# Designing a minibinder against the bacterial toxin RelE

The binder covers a surface of RelE, a bacterial addiction module toxin, formed by a helix and its neighboring loops. Glutamates lie toward one end of that helix, a histidine in the middle, and arginines and a valine toward the other end.

Target sequence: MPPSQLKPTPLPTARKQLRYVGSAQKDLLKFPSEVREEVAHALRVAQRGRKPLSAKPLTGDPAFKGASTLEIVEDHDTNTYRVIITVKYPEVVYVIDAFQKKSTSGISTPQKDIRRIKARLKTAAAEYAKEFKASGAK

Starting minibinder, 73 residues: MTREERAEALLAALRPLIEATRPLLPADIYQDQVRIIERYARENPGVTLEDLRSYARRMHNSFRYGKDSRFFQ

Predicted structure:
């Protein structure tokens, strides 16, 4: 134990599970291998309850309030790749979307992407309730 | 000194800092962080040792000493 460091934040002994919504996994697999490696690291960080360095809260809609919906941003070969995740749930990280961002939006996500993300967040919520909330269903 | 040789010299100078983090991190996180900083040094020929130290410290501190994300749990 290094004597010059303060006591670190305790880490959970197990990682959160990882689930993909809709075509998110298929879309992520299309990214260049270097980008996939960076995203995999960010997902491992998120699964251990930490915010990945490359992640920021998604903005542009009231549904993303509360900072539990994160955008992982990776630059590669003058392109920008984005992976949307939710860390809202204690047992699981959901990968909501994966896409290459076109250069035009500045700080906001195009409205079509916002609608898709919102729909997939609802899908994740329904799937979470079904699998993890043990409310007499499964 | 070639760009590649310069990058390797910088990484050699950084190695004590990186290796000191190994017992403080899960193995998969440690391996990721090493790979990321090595790539960063090799792809950015203008980078300085101080830039690399700062980046390595930010990655480590963000994971190890960052706020507990209990509202994510």
């Amino acid at each position: 134990m290094p004597p010059s460091q303060l006591k670190p934040t305790p880490l959970p002994t197990a990682r959160k599970q990882l689930r993909y919504v809709g075509s998110a996994q298929k879309d992520l697999l299309k990214f260049p291998s270097e980008v996939r490696e960076e995203v995999a690291h960010a997902l491992r960080v998120a699964q251990r309850g930490r915010k990945p360095l490359s992640a920021k809260p998604l903005t542009g809609d009231p549904a993303f309030k509360g900072a539990s919906t994160l955008e992982i941003v990776e630059d590669h070969d003058t392109n920008t790749y984005r992976v949307i995740i939710t860390v809202k749930y204690p047992e699981v990280v959901y990968v909501i979307d994966a896409f290459q961002k076109k250069s035009t939006s500045g700080i906001s996500t195009p409205q079509k992407d916002i609608r898709r993300i919102k729909a997939r967040l609802k899908t994740a919520a329904a799937e979470y309730a079904k699998e993890f909330k043990a409310s007499g269903a499964k | 000194m070639t760009r590649e040789e310069r990058a390797e010299a910088l990484l050699a100078a950084l190695r004590p800092l990186i290796e000191a983090t190994r017992p403080l991190l899960p193995a998969d996180i440690y391996q990721d962080q090493v790979r990321i900083i090595e790539r960063y040094a090799r792809e950015n020929p203008g980078v300085t040792l101080e830039d690399l130290r700062s980046y390595a410290r930010r990655m480590h501190n963000s994971f190890r000493y960052g706020k507990d994300s209990r509202f994510f749990q």

All structures and binding effects described here are computed, not measured. Each candidate is compared with its parent, the best design up to that point. Target residues are introduced with "RelE" or "target"; all other residues, and all swaps, belong to the binder.

1. What does F63W, in helix 3, do? It is predicted to impair binding. Phenylalanine rests against RelE L11, V45, R48 and R50, while tryptophan keeps all but L11. G66 also loses its backbone hydrogen bond to target T9, suggesting that the bigger ring disturbs the neighboring chain.

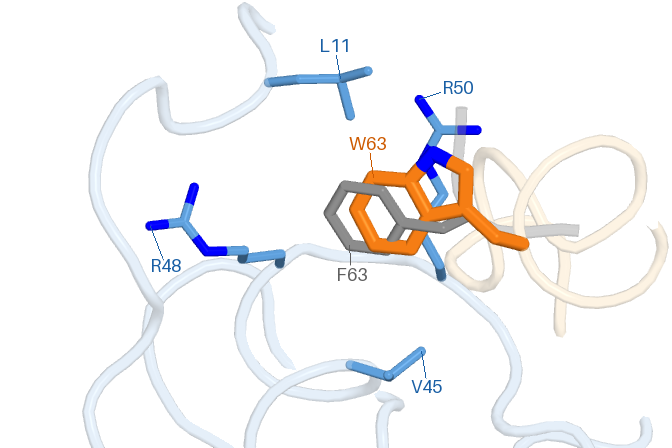
F63W beside RelE L11, V45, R48 and R50, with the old side chain gray, the new one orange and target residues blue. The close-ups each come from a single predicted structure, whose polar contacts are dashed; some don't hold up in repeat predictions, and the text doesn't count them.

2. How does R64F/Y65N/Q73W, in helix 3 and the tail, compare? Predicted affinity is about the same, so the parent stays. R64 and Y65 had both touched target P8; F64 only grazes target R50, and N65 and W73 find no lasting partner. The binder shifts, and a new hydrogen bond from S62 to the RelE L53 backbone may offset the losses.

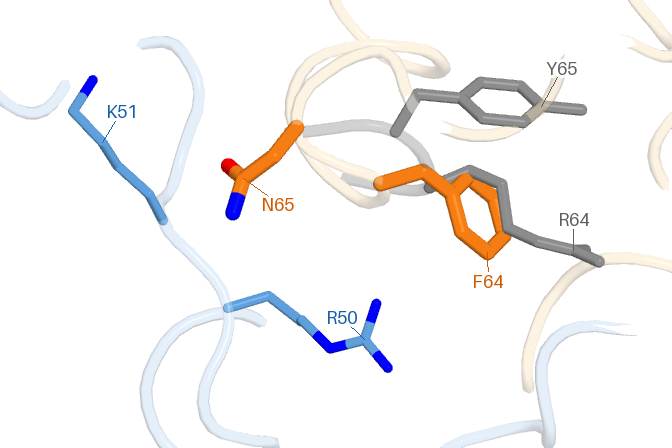
Y65N and R64F near RelE R50 and K51, with the parent overlaid on the new pose.

3. What follows from P26F/F63Y/Q73R? This candidate is inferior by the score. Loop position 26 trades contact with target L11 for target P12, position 63 loses its packing against target R48, and position 73 remains unengaged. Either altered contact could be responsible.

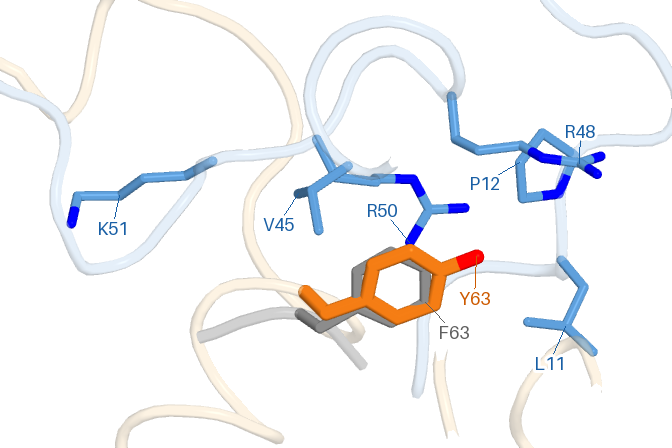
F63Y among RelE L11, P12, V45, R48 and R50.

4. How does D28E/S62A/F72L fare? Predicted affinity is far lower. In the parent, D28 on helix 2 forms salt bridges with RelE R15 and R48, S62 skims a target loop, and F72 leans on target V87. The candidate cannot be placed reliably, so contacts cannot identify the cause.

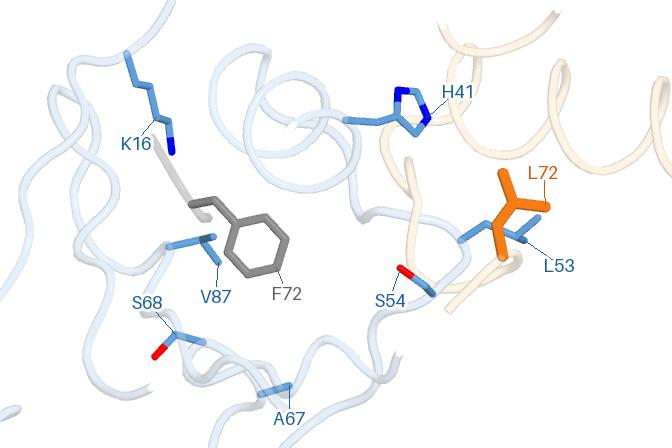
F72L overlaid on the parent's pose, with RelE K16, L53, A67 and V87.

5. What about Y65H, at the end of helix 3? It is predicted to impair binding. Tyrosine lies against RelE K7 and P8, whereas histidine holds no stable contact, and the bond from G66 to target T9 disappears. The smaller, more polar ring probably covers this loop less well, despite new packing of R58 and M59 against target L53.

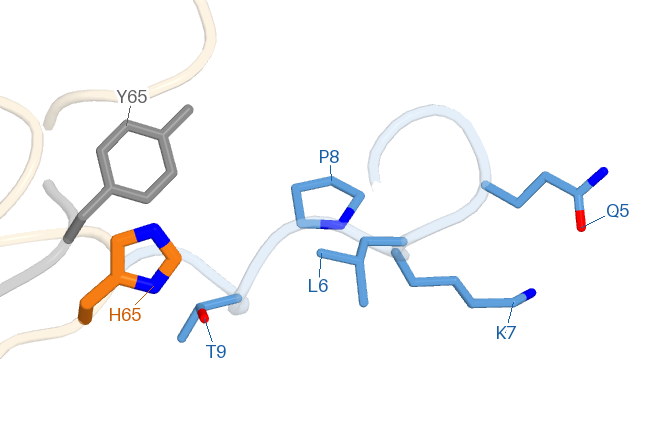
Y65H beside RelE K7, P8 and T9.

6. What does the tail swap F72L do alone? Predicted affinity is higher, and this becomes the parent. Phenylalanine touched RelE V87; leucine settles against target K51 and L70. S69 also gains contact with target R50 and K51, and R70 with target P90. A smaller nonpolar side chain may let the tail lie closer.

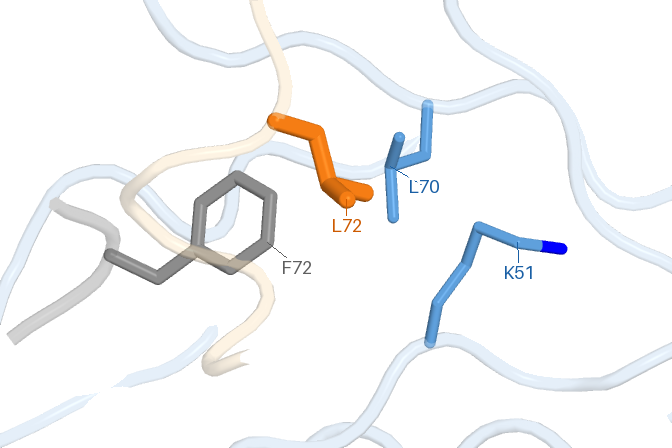
F72L with RelE K51 and L70, the old binder overlaid on the new pose.

7. And D28E alone? It is far inferior by the score. Aspartate pairs with RelE R48 and rests against target R44; with glutamate, no dependable pose emerges. Charge is unchanged, so the extra length seems to suit this particular parent poorly.

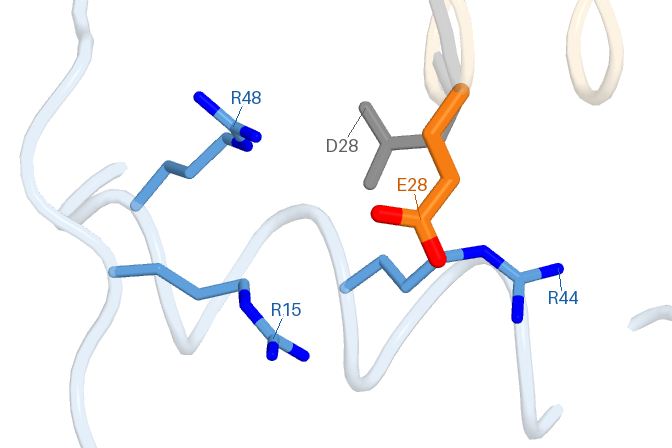
D28E overlaid on the parent's pose, near RelE R15, R44 and R48.

8. What is the effect of S62V, in helix 3? Predicted affinity is lower. Serine hydrogen-bonds to the RelE K51 backbone, while valine, lacking a hydroxyl, presses against target R50 and L53. R39 also loses its hydrogen bond and packing with target E34, and S69 its contact with target K51. Here the new packing apparently falls short of repaying those losses.

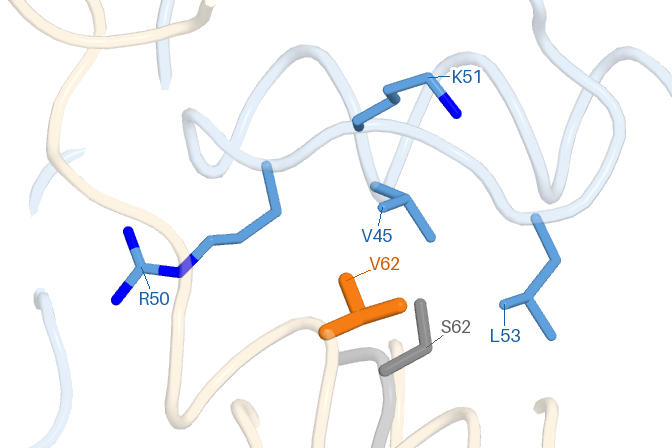
S62V beside RelE V45, R50, K51 and L53.

9. How does Q33L/Y40R/S62V compare? It is predicted to improve binding, and all three swaps are carried forward. On helix 2, R40 forms a salt bridge with RelE E38 where tyrosine had no partner, and L33 gives up a faint contact with target H41. V62 packs as before and adds a backbone hydrogen bond to target R50, while Y55 and M59 engage target H41. Since S62V alone was inferior, the helix 2 pair makes the difference, plausibly through the added positive charge.

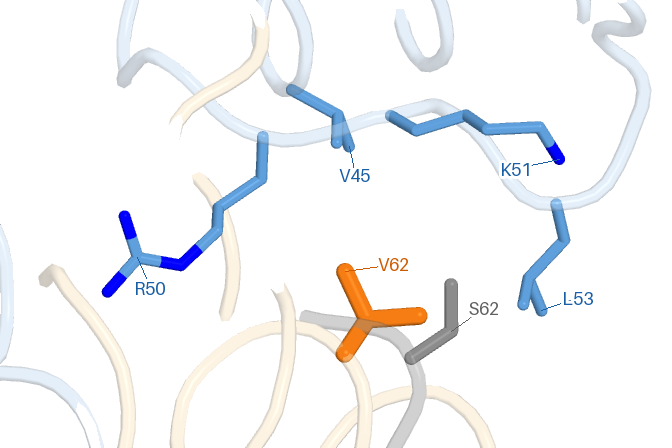
S62V in the triple swap, with RelE V45, R50, K51 and L53.

10. What happens with F63Y by itself? Predicted affinity is much lower. Tyrosine keeps RelE L11 and R50 but loses the contacts phenylalanine made with target P12, V45 and R48. The hydrogen bond from Y55 to target H41 goes too. A hydroxyl is probably hard to accommodate among these nonpolar side chains and arginine stems.

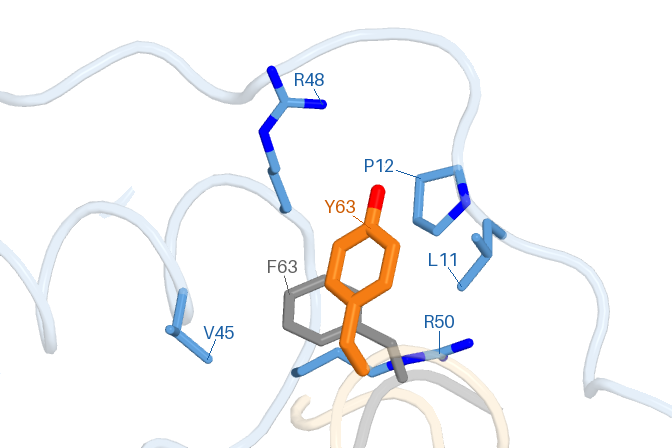
F63Y amid RelE L11, P12, V45, R48 and R50.

11. Where does D28V/R64E/S69Q stand? It is far inferior by the score. The parent uses D28 to pair with RelE R15 and R48, and the backbones of R64 and S69 to bond with target T9 and G49. The candidate has no trustworthy pose. Removing an acid beside arginines is a plausible cause, though not isolated.

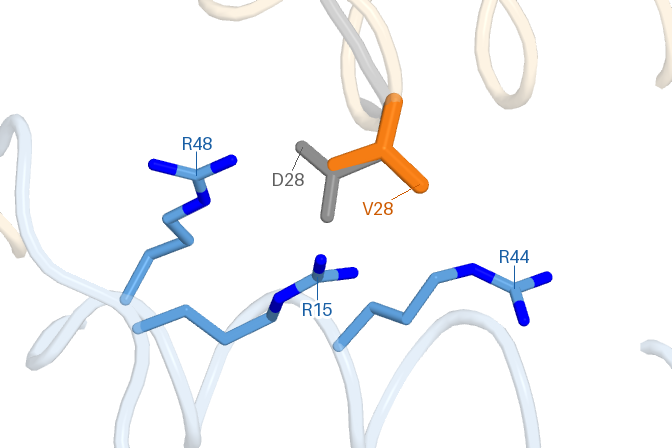
D28V overlaid on the parent's pose, with RelE R15, R44 and R48.

12. What comes of D28E/D32E/R39K, all on helix 2? It is predicted to impair binding severely. In the parent, both aspartates pair with target arginines, D32 also bonds to RelE H41, and R39 pairs with target E34, E37 and E38. Every charge is preserved, yet the placement becomes uncertain, suggesting that side-chain length and shape also matter.

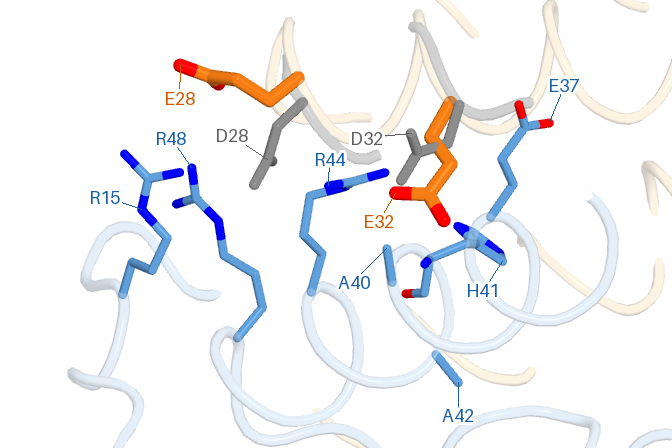
D32E and D28E overlaid on the parent's pose, near RelE R15, H41, R44 and R48.

13. How does I36S/Y55F fare? Predicted affinity is far lower. I36 on helix 2 had rested against RelE H41, and Y55 on helix 3 had hydrogen-bonded to it. No reliable pose remains. Losing nonpolar bulk and a hydroxyl together may undermine both holds on that histidine.

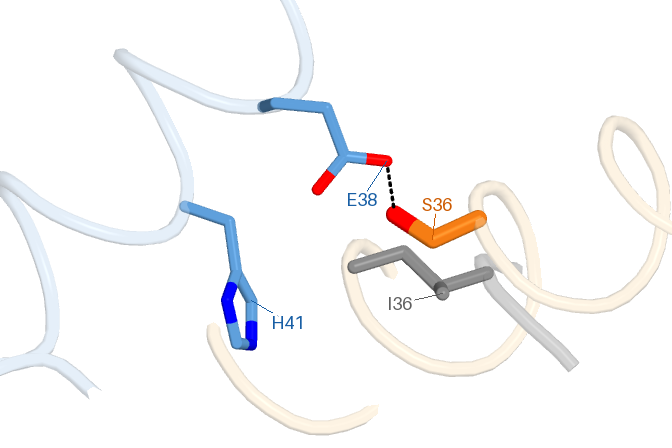
I36S beside RelE E38 and H41.

14. What does F63Y/K67D/S69Y do? By the score, it is greatly inferior. Y63 keeps most of phenylalanine's contacts but not RelE P12, position 67 stays peripheral, and Y69 reaches beyond serine's partners to target K16, A46 and R50. Those additions bring no rescue. As with F63Y alone, Y55 loses its bond to target H41, so Y63 may again be responsible.

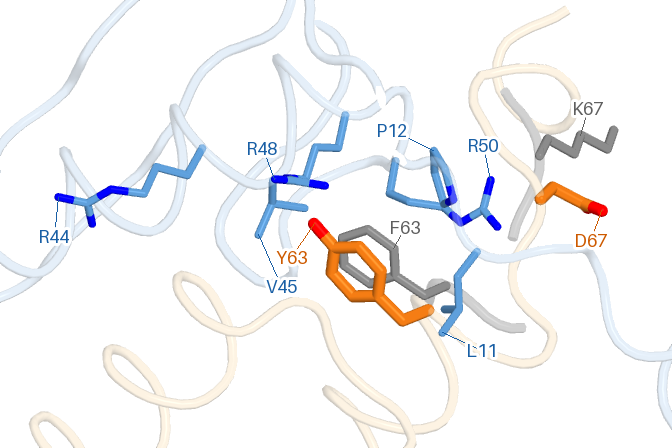
F63Y and K67D with RelE L11, P12, V45, R48 and R50.

15. What results from L24A/D28E? This candidate is superior by the score and becomes the parent. Position 24, in helix 1, only brushes RelE L11 before and after. E28 keeps the contacts with target R44 and R48 but loses the salt bridge to target R15. These contacts do not explain the gain. Given candidate 7, glutamate seems to depend on its setting, perhaps on A24 or the swaps inherited from candidate 9.

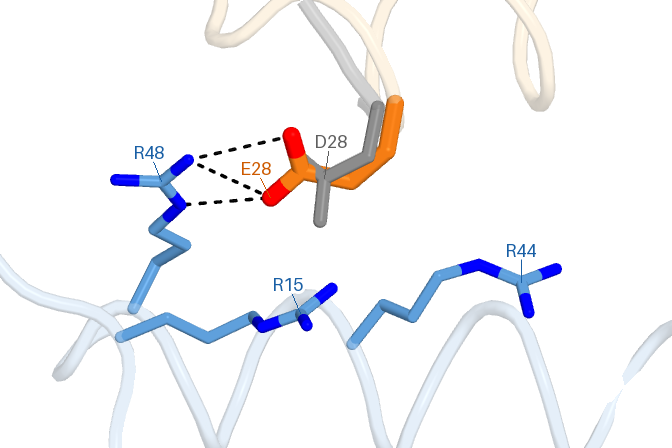
D28E beside RelE R15, R44 and R48.

16. How does M59Q/K67R compare? Predicted affinity is essentially unchanged, and the parent is kept. On helix 3, glutamine replaces methionine's packing against RelE H41 with a hydrogen bond and still touches target L53, possibly an even trade. Position 67 remains marginal.

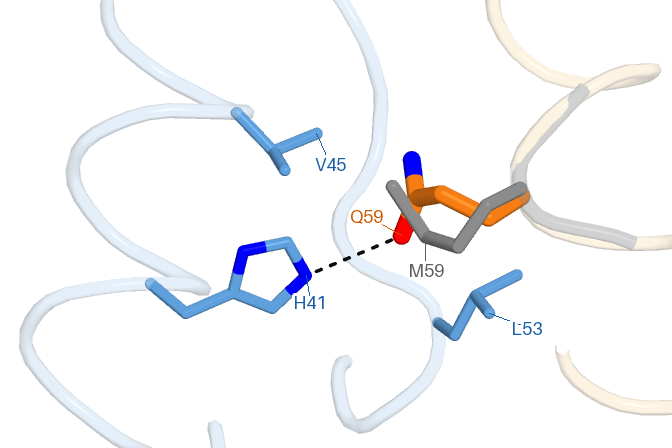
M59Q with RelE H41, V45 and L53.

17. What about N61R/G66P/R70N? It is about level by the score and is not adopted. Position 61 stays unengaged. In the tail, P66 exchanges glycine's backbone bond to RelE T9 for contact with target R50. N70 gives up packing against target P90 but removes a positive charge near target K16, so the effects may cancel.

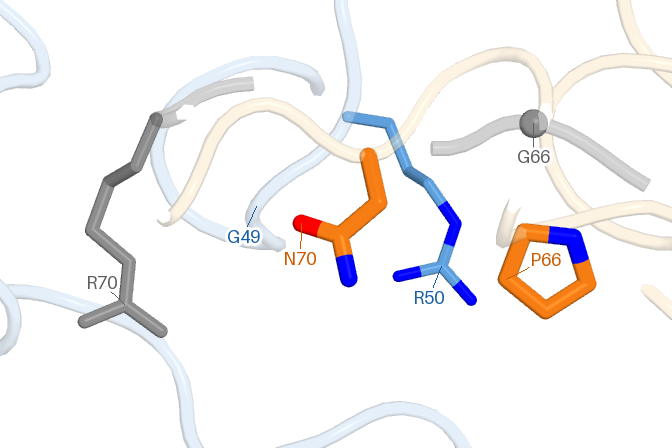
R70N and G66P near RelE G49 and R50, with the parent overlaid on the new pose.

18. What is the effect of Q31A/E50A, in helices 2 and 3? Predicted binding is much the same, and the parent stands. Neither position holds a lasting contact with RelE before or after, which probably explains the tolerance.

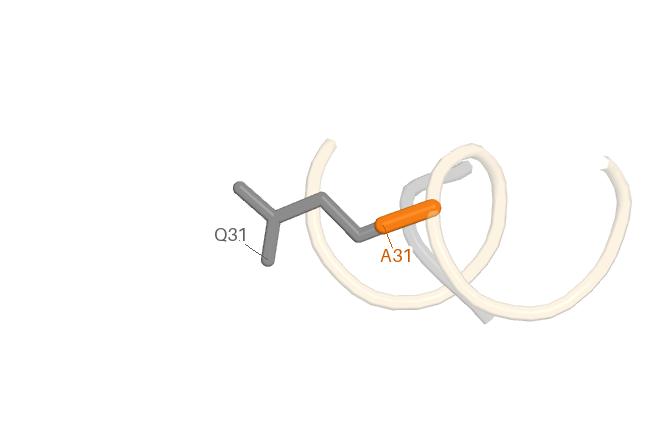
Q31A, with no target residue near enough to be drawn.

The best design overall is candidate 15, carrying L24A/D28E/Q33L/Y40R/S62V/F72L. Its interface is modelled with confidence, and its predicted affinity is far higher than that of the starting design.

Final sequence: MTREERAEALLAALRPLIEATRPALPAEIYQDLVRIIERRARENPGVTLEDLRSYARRMHNVFRYGKDSRFLQ

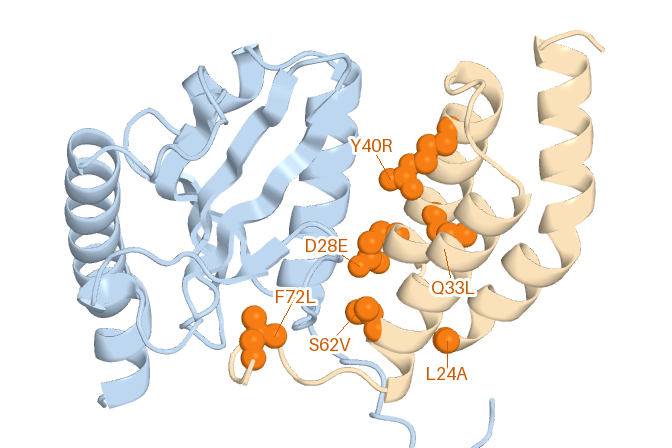
The final complex, with RelE pale blue, the binder pale orange and side chains that differ from the start as orange spheres.

The predictions favor a binder whose helix 2 complements the charges along the target helix. Acids at positions 28 and 32 face RelE R48 and R44, and arginines at 35, 39 and 40 face target E37 and E38. I29 covers target R44 and V45, while D32, I36, Y55 and M59 surround target H41 with packing and hydrogen bonds; glutamine also serves at 59. Phenylalanine is preferred at 63, against target V45, R48 and R50, tyrosine over histidine at 65, beside target P8, and leucine at 72, against target K51 and L70.

The predictions argue against a larger or hydroxyl-bearing ring at 63, against trimming I36 and Y55 together, and against assuming that swaps of like charge on helix 2 are harmless. E28 and V62 need particular care: each lowers predicted affinity when tried alone, yet both belong to the best combination.